# Antibody substitutions against a mung bean lipid transfer protein

An arginine stands out at this site, a positive charge beside a stretch of prolines, isoleucines and tyrosines. The target is phosphatidylglycerol/phosphatidylinositol transfer protein DDB_G0282179 isoform X2 from Vigna radiata var. radiata.

Target sequence: MEILSSKFFFFSTLCLLCAFTNAAEIRYCDENADYEVSVKGVEISPDPPVRGQPVTMSIDANTVDKLSNAKLVIGVVISGAYIPIETHDLCEVTSCPVSGGDFVITYSPVLFQIYPPARYTVQMKLLDGNNQLTCFEFDFTLALTWVV

Starting antibody Fv: VH: EVQLQESGPSLVKPSQTLSLTCSVTGDSVTSSDWSWIRKFPGNKLEYMGYIFPNGYTVYHPSLKSRISITRDTSKNQYYLQLNSVTTEDTATYYCASNEWDVWGAGTTVTVSS VL: DIVLTQSPATLSVTPGDSVSLSCRASQSVEEFLHWYQQKSHESPRLLIKYASTLASGIPSRFSGSGSGTDFTLSINSVETEDFGMYFCQQFDMGELTFGGGTKLEIK

Computed backbone of the complex, before any changes:
Amino acid sequence: MEILSSKFFFFSTLCLLCAFTNAAEIRYCDENADYEVSVKGVEISPDPPVRGQPVTMSIDANTVDKLSNAKLVIGVVISGAYIPIETHDLCEVTSCPVSGGDFVITYSPVLFQIYPPARYTVQMKLLDGNNQLTCFEFDFTLALTWVV
Amino acid sequence: EVQLQESGPSLVKPSQTLSLTCSVTGDSVTSSDWSWIRKFPGNKLEYMGYIFPNGYTVYHPSLKSRISITRDTSKNQYYLQLNSVTTEDTATYYCASNEWDVWGAGTTVTVSS
Amino acid sequence: DIVLTQSPATLSVTPGDSVSLSCRASQSVEEFLHWYQQKSHESPRLLIKYASTLASGIPSRFSGSGSGTDFTLSINSVETEDFGMYFCQQFDMGELTFGGGTKLEIK
């Protein structure tokens, strides 16, 4: 029993290390807010994203309450101003209805196709009518990959 | 091949509105972001602002209260409007592509009584 | 606001000399720095993009180097057509700023 548990534990630890991913460091728009939705991480693939290539964002989140009518709003923050870029019904980017607990948003942004390579601050909001369920930001670099 | 051409008045009186047009050929005005940049006497360049593919704009903070950048997709043009001009707005005005690799020829605007 | 400081303000050289122009940013802009040439009565001409990539149609005597805060434009064997103004420009975090320029003039 102990020998099998040790081998299984070692295998589980090794698999966790093998599955390690590059999650973007997020910060909430208001660190003191009691958001109904918490964000555990954002994974961007490829990282860094490359202009003109497909990009996927995976957002690991948790909700206290069921969600069914929320909207995901994505924008950039430039010179202190928020510029909204895209809005999606939540059910277009995750399986609905979202029961309480963990869920994943999978989203392929258009903004990476047409913007100049640079660093950007992305701000994402999850809105249910006038209720802001969460608001968080992260920085990313849009890279240039063409080689002479 | 993308080409940009500015047009508008060469002389504007103080307190009036400066209006310029950039005509875009070789690309759609909605497929990229497009800039207005000016060069003052004395060779100082200033970014004025740009318009995103979705129509949202970003402006230099010093100009935010009096600048407007708009576009007309049917004419494939974008526009600069600068209100309440003074002699300090005398400059050569350029339109430029989203990676600033293509610039118009520039149009010199003098603000004078 | 990110400030770009170019030095020297004026550089006097003889054709055939090799020169370096400096651009310093007030905070890191990674590789998102670009170089332009502007001759009298002409539009700016993009020379170097993203710190070190030669723009299309630019002669190979031009090169760029650096990252972060310190950037250099180099001209190997200056030709008479190279005299004029040189500007650095950054676009990072959605901000766009220009340096004050370096004038390259004949000695």

All structures and binding outcomes here are computed, with nothing measured. Binder residues carry HC (heavy chain) or LC (light chain), unprefixed residues are the target's, and numbering is sequential along each chain.

Initially, LC loops surround that arginine, R119, while HC CDR2 covers I78, I83 and Y115. Each mutant builds on the current lead, and its substitutions are kept only where stated.

## HC Y50F and LC F32Y

HC Y50 grazes I78, and LC F32 rests against P117, A118 and T141. Predicted affinity falls sharply relative to the starting design. No reliable pose emerges, so whether the lost or the added hydroxyl matters is unclear.

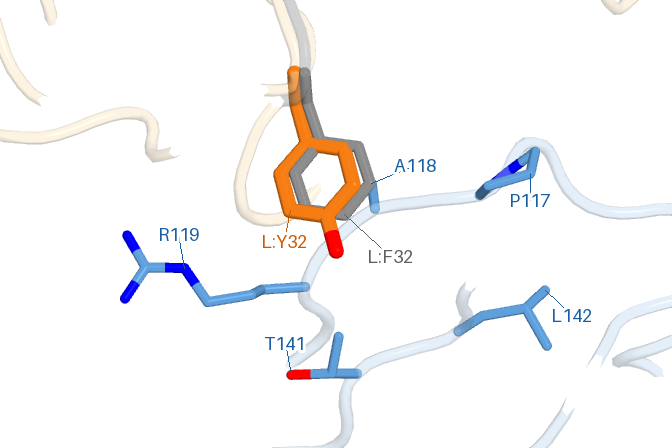
LC F32Y near P117, A118 and T141, with the old side chain gray, the new one orange and target residues blue. Only one of the repeated predictions is pictured each time, with dashes for its possible hydrogen bonds; a bond that most other predictions lack is treated as absent in the text.

## HC E99N and LC M93Y

HC E99 forms a salt bridge with R51. LC M93 lies against R119, their backbones hydrogen-bonded. With these substitutions, engagement is predicted to improve, and the mutant becomes the current lead. LC Y93 keeps the R119 contacts, reaches Y120 and hydrogen-bonds to D139, which probably outweighs the lost R51 bridge.

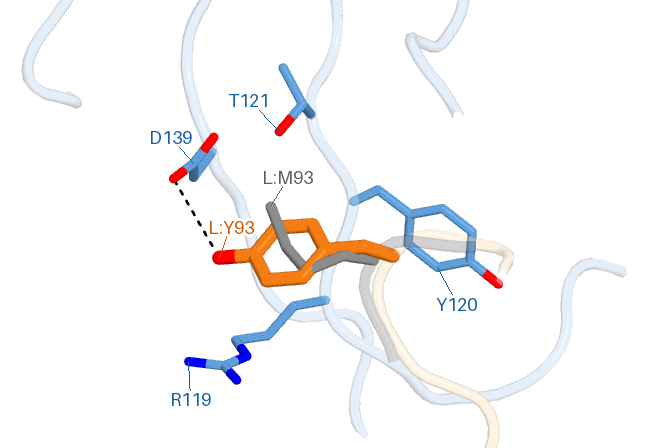
LC M93Y beside R119, Y120 and D139.

## LC Y50H and LC E95D

LC Y50 contacts P117 and L144, while LC E95 hydrogen-bonds to S79. This mutant is modelled to bind worse than the current lead. Both replacements keep those contacts, leaving the cause uncertain, although LC F91 loses P116.

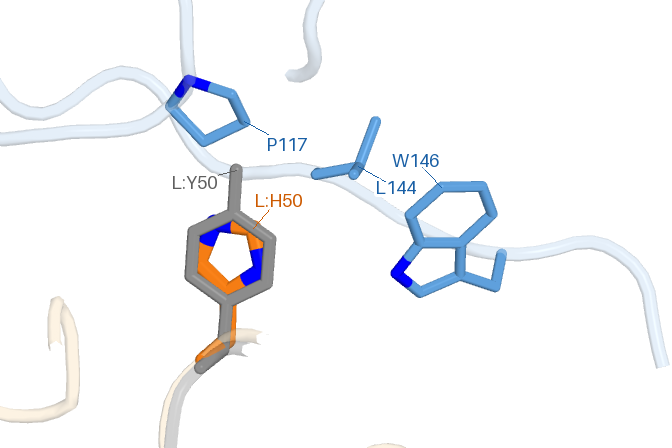
LC Y50H beside P117, L144 and W146.

## HC S31G, LC F32L, LC F91L and LC G94R

LC F32 covers P117 through R119 and T141, and LC F91 meets P116 and A118. HC S31 brushes I114, as LC G94 does I78 and R119. Together, the substitutions seem to hurt predicted binding badly. Without a dependable pose, none can be singled out.

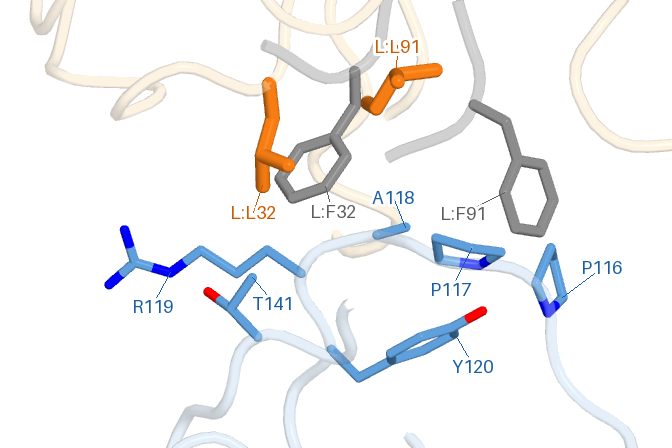
LC F32L and LC F91L near P116, P117 and A118.

## LC Y50R and LC Y93L

LC Y50 sits on P117 and L144, and LC Y93 on R119, Y120 and D139. The expected result is a far looser binder than the current lead. The pose is unresolved, but removing both rings plausibly sacrifices packing.

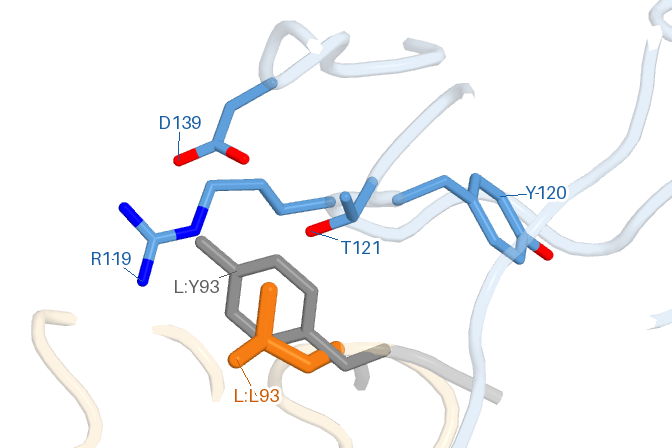
LC Y93L beside R119, Y120 and D139.

## LC E30L and LC Y93K

LC E30 pairs with the charge of R119, and LC Y93 spans R119, Y120 and D139. Computed affinity decreases against the current lead. LC K93 gains a salt bridge to D139, apparently too little to offset losing the Y120 packing and the LC E30 bridge.

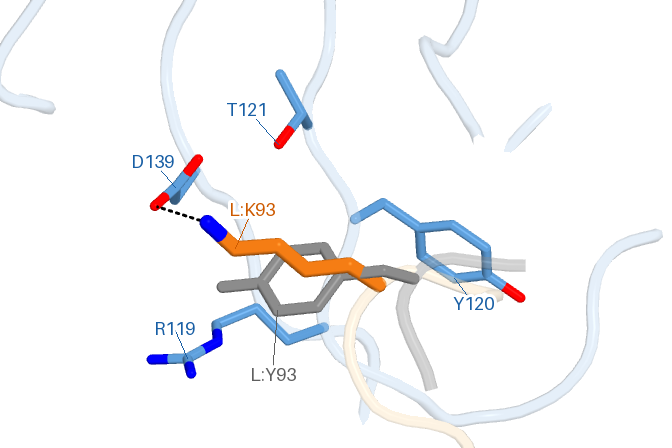
LC Y93K beside R119, Y120 and D139.

## LC T53L and LC D92Y

LC T53 has no stable contact, whereas LC D92 engages both the charge and backbone of R119. If the binder takes on this pair, engagement is expected to suffer. LC L53 only skims L144. LC Y92 still meets R119 but cannot form a salt bridge, a likely cost.

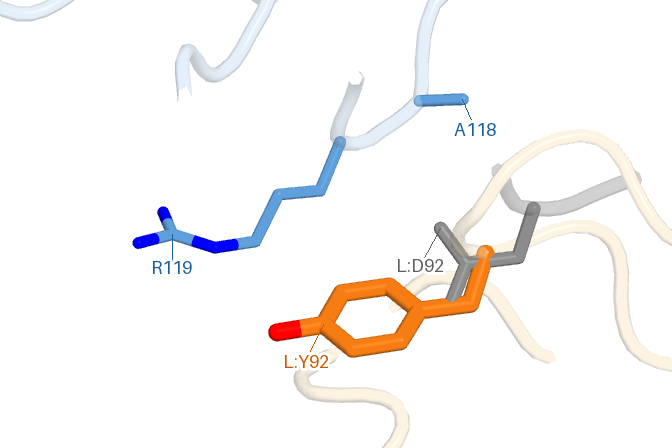
LC D92Y beside A118 and R119.

## LC E30G and LC T53I

LC E30 bridges to R119, and LC T53 lies off the interface. This mutant binds worse in the prediction. LC I53 finds no partner and LC G30 hardly reaches R119, again suggesting that the acid matters.

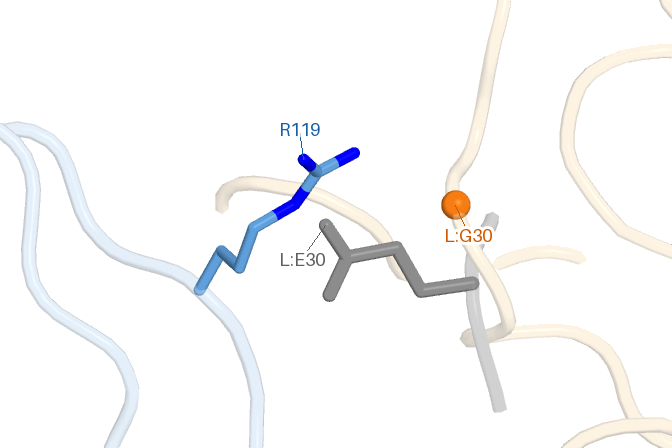
LC E30G beside R119.

## HC S32G and HC D33F

In CDR1, HC S32 makes no lasting contact and HC D33 grazes P116. The pair helps predicted binding and enters the current lead. HC G32 stays clear of the target, while HC F33 settles on Y115 and P116, whose rings probably suit an aromatic neighbour better than a carboxylate.

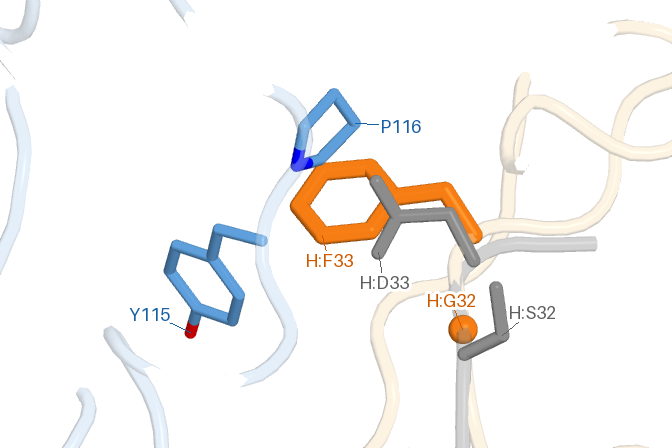
HC D33F and HC S32G with Y115 and P116.

## HC T57A and LC F91T

HC T57 brushes I83, and LC F91 contacts P116, A118 and Y120. The computed result is a tighter binder, now the current lead. HC A57 and LC T91 touch the target only lightly, and the LC E95 hydrogen bond shifts to the S79 backbone. These contacts do not explain the gain.

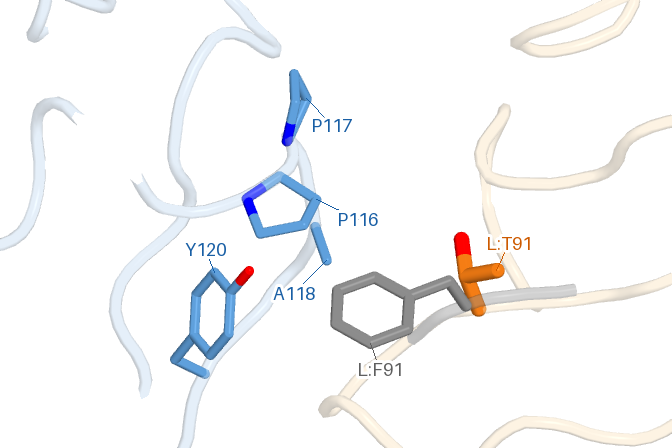
LC F91T near P116, A118 and Y120.

## LC S52T and LC L96I

Neither original residue contacts the target steadily. Predicted affinity is roughly maintained, and the current lead stands. The conservative replacements also stay off the interface, which probably explains the indifference.

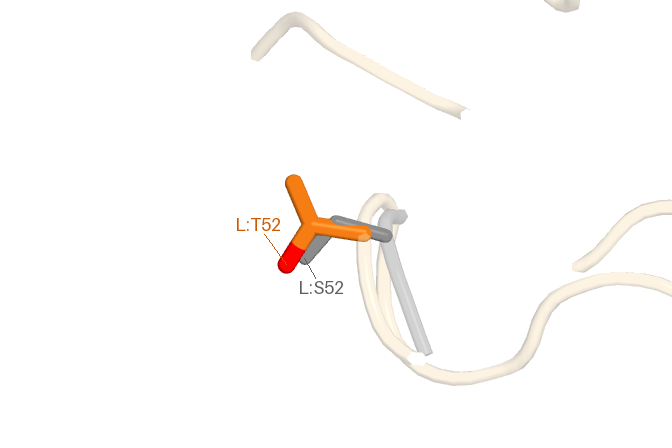
LC S52T, with no target residue close enough to draw.

## HC F33L and LC F32Q

HC F33 covers I114 through P116, and LC F32 continues over P117 and A118. With both replaced, modelled engagement is severely impaired. HC L33 retains only P116 and LC Q32 scarcely reaches its partners, suggesting this stretch needs broad nonpolar faces.

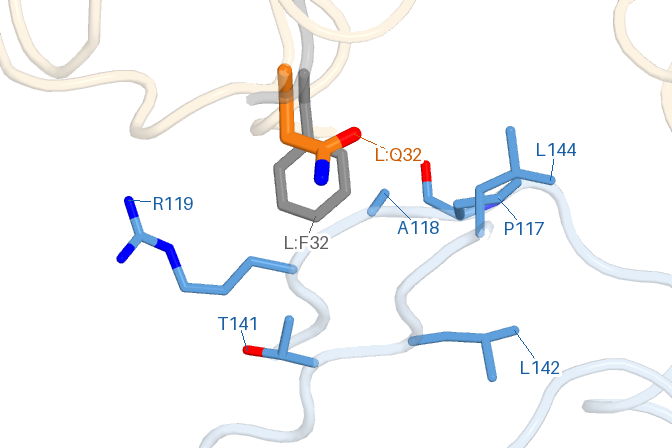
LC F32Q near P117, A118 and R119.

## LC E30R and LC E31K

LC E30 pairs with R119, while LC E31 skims L144. This mutant is predicted to bind far worse than the current lead. LC K31 has no steady partner, and LC R30 puts positive charge beside R119. Repulsion may explain why LC S28 and LC D92 also lose hydrogen bonds to that arginine.

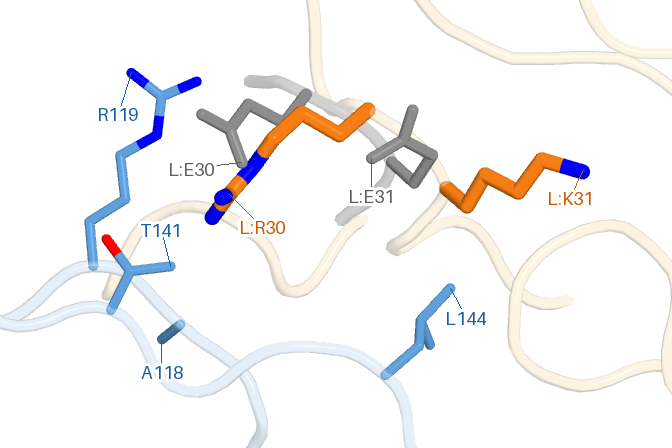
LC E30R and LC E31K with R119 and L144.

## LC E30D, LC Y50P, LC Y93D and LC G94Y

LC E30 bridges to R119, LC Y50 meets P117, LC Y93 spans R119, Y120 and D139, and LC G94 grazes I78 and R119. The set greatly hurts computed binding. LC D30 keeps the bridge, LC P50 meets L144, and LC Y94 reaches I78 and Y120. LC D93, however, loses all steady contact, perhaps repelled by D139.

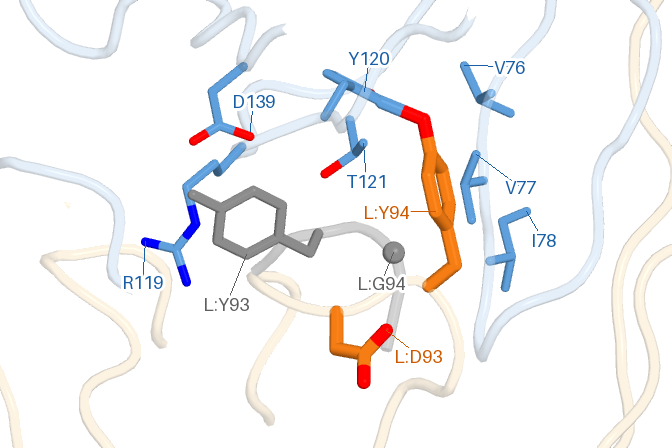
LC Y93D and LC G94Y near I78, R119, Y120 and D139.

## HC S31E and LC Y93L

HC S31 brushes I114, and LC Y93 holds R119, Y120 and D139. The prediction is a much looser binder than the current lead. HC E31 remains marginal, while LC L93 keeps only R119. Losing the tyrosine's ring and hydroxyl therefore looks the likelier cause.

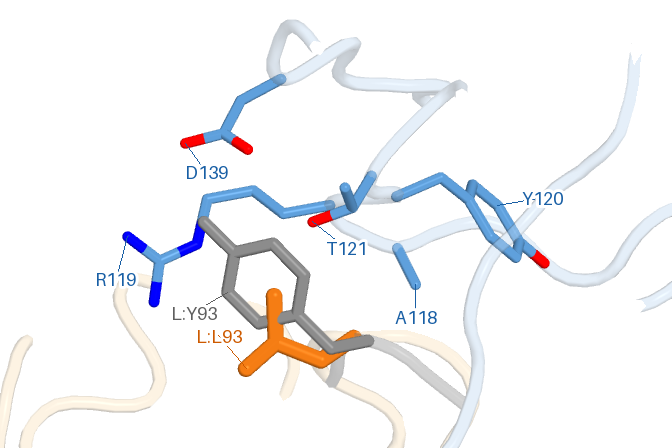
LC Y93L near A118, R119, Y120 and D139.

## HC N54H, HC N98I, LC L33F and LC L96I

HC N54 hydrogen-bonds to the P84 backbone, HC N98 now only skims P116, and neither LC leucine has a steady target contact. Predicted affinity increases, and all four substitutions join the current lead. HC H54 preserves the bond and the LC replacements stay off the target. HC I98 packs against P116, a plausible but unisolated source of the gain.

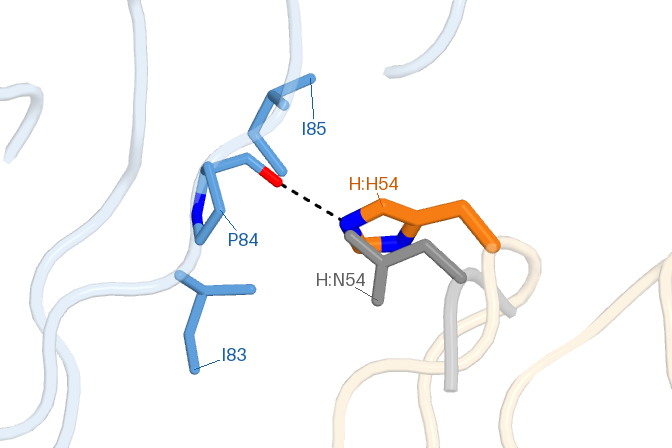
HC N54H beside I83, P84 and I85.

## HC F33M and LC E95H

HC F33 covers I114 through P116, and LC E95 hydrogen-bonds to the S79 backbone. With these substitutions, engagement is expected to weaken. LC H95 still bonds to S79, but HC M33 misses I114, suggesting that a flexible chain covers this patch less well than a ring.

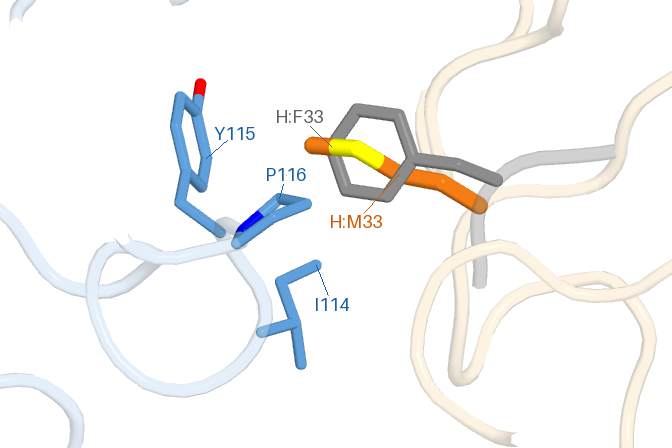
HC F33M beside I114, Y115 and P116.

## The design with all retained substitutions

The best design carries HC S32G, HC D33F, HC N54H, HC T57A, HC N98I, HC E99N, LC L33F, LC F91T, LC M93Y and LC L96I. It is predicted to bind far better than the start, with a confidently modelled interface.

Final sequence: VH: EVQLQESGPSLVKPSQTLSLTCSVTGDSVTSGFWSWIRKFPGNKLEYMGYIFPHGYAVYHPSLKSRISITRDTSKNQYYLQLNSVTTEDTATYYCASINWDVWGAGTTVTVSS VL: DIVLTQSPATLSVTPGDSVSLSCRASQSVEEFFHWYQQKSHESPRLLIKYASTLASGIPSRFSGSGSGTDFTLSINSVETEDFGMYFCQQTDYGEITFGGGTKLEIK

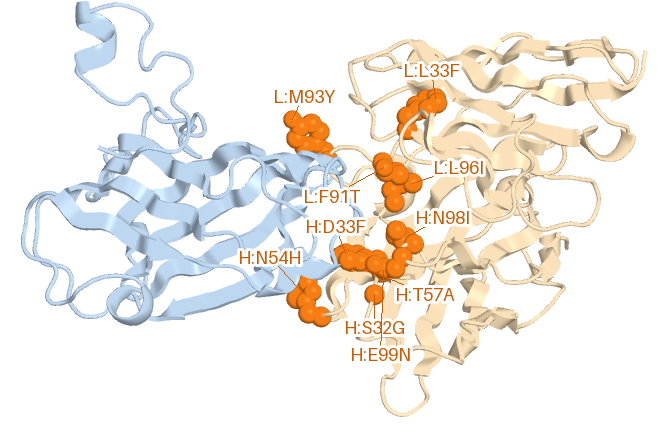
The final complex, with the target pale blue, the binder pale orange and side chains that differ from the start as orange spheres.

## What this target wants

The predictions favor acids at LC 30 and LC 92 to pair with R119, and tyrosine at LC 93 to pack against Y120 and hydrogen-bond to D139. Along I114 through A118 they favor nonpolar cover: phenylalanine at HC 33 and LC 32, isoleucine at HC 98 and tyrosine at LC 50. HC F52, HC Y56 and HC V58, never varied, cover the patch around I83. Polar HC H54, HC N99 and LC E95 bond to the backbones of P84, I114 and S79, respectively.

Because substitutions come in groups, each preference is an inference. The predictions disfavor removing acids or adding positive charge beside R119, and trading the rings at HC 33, LC 32 or LC 93 for nonaromatic side chains, even hydrophobic ones such as leucine.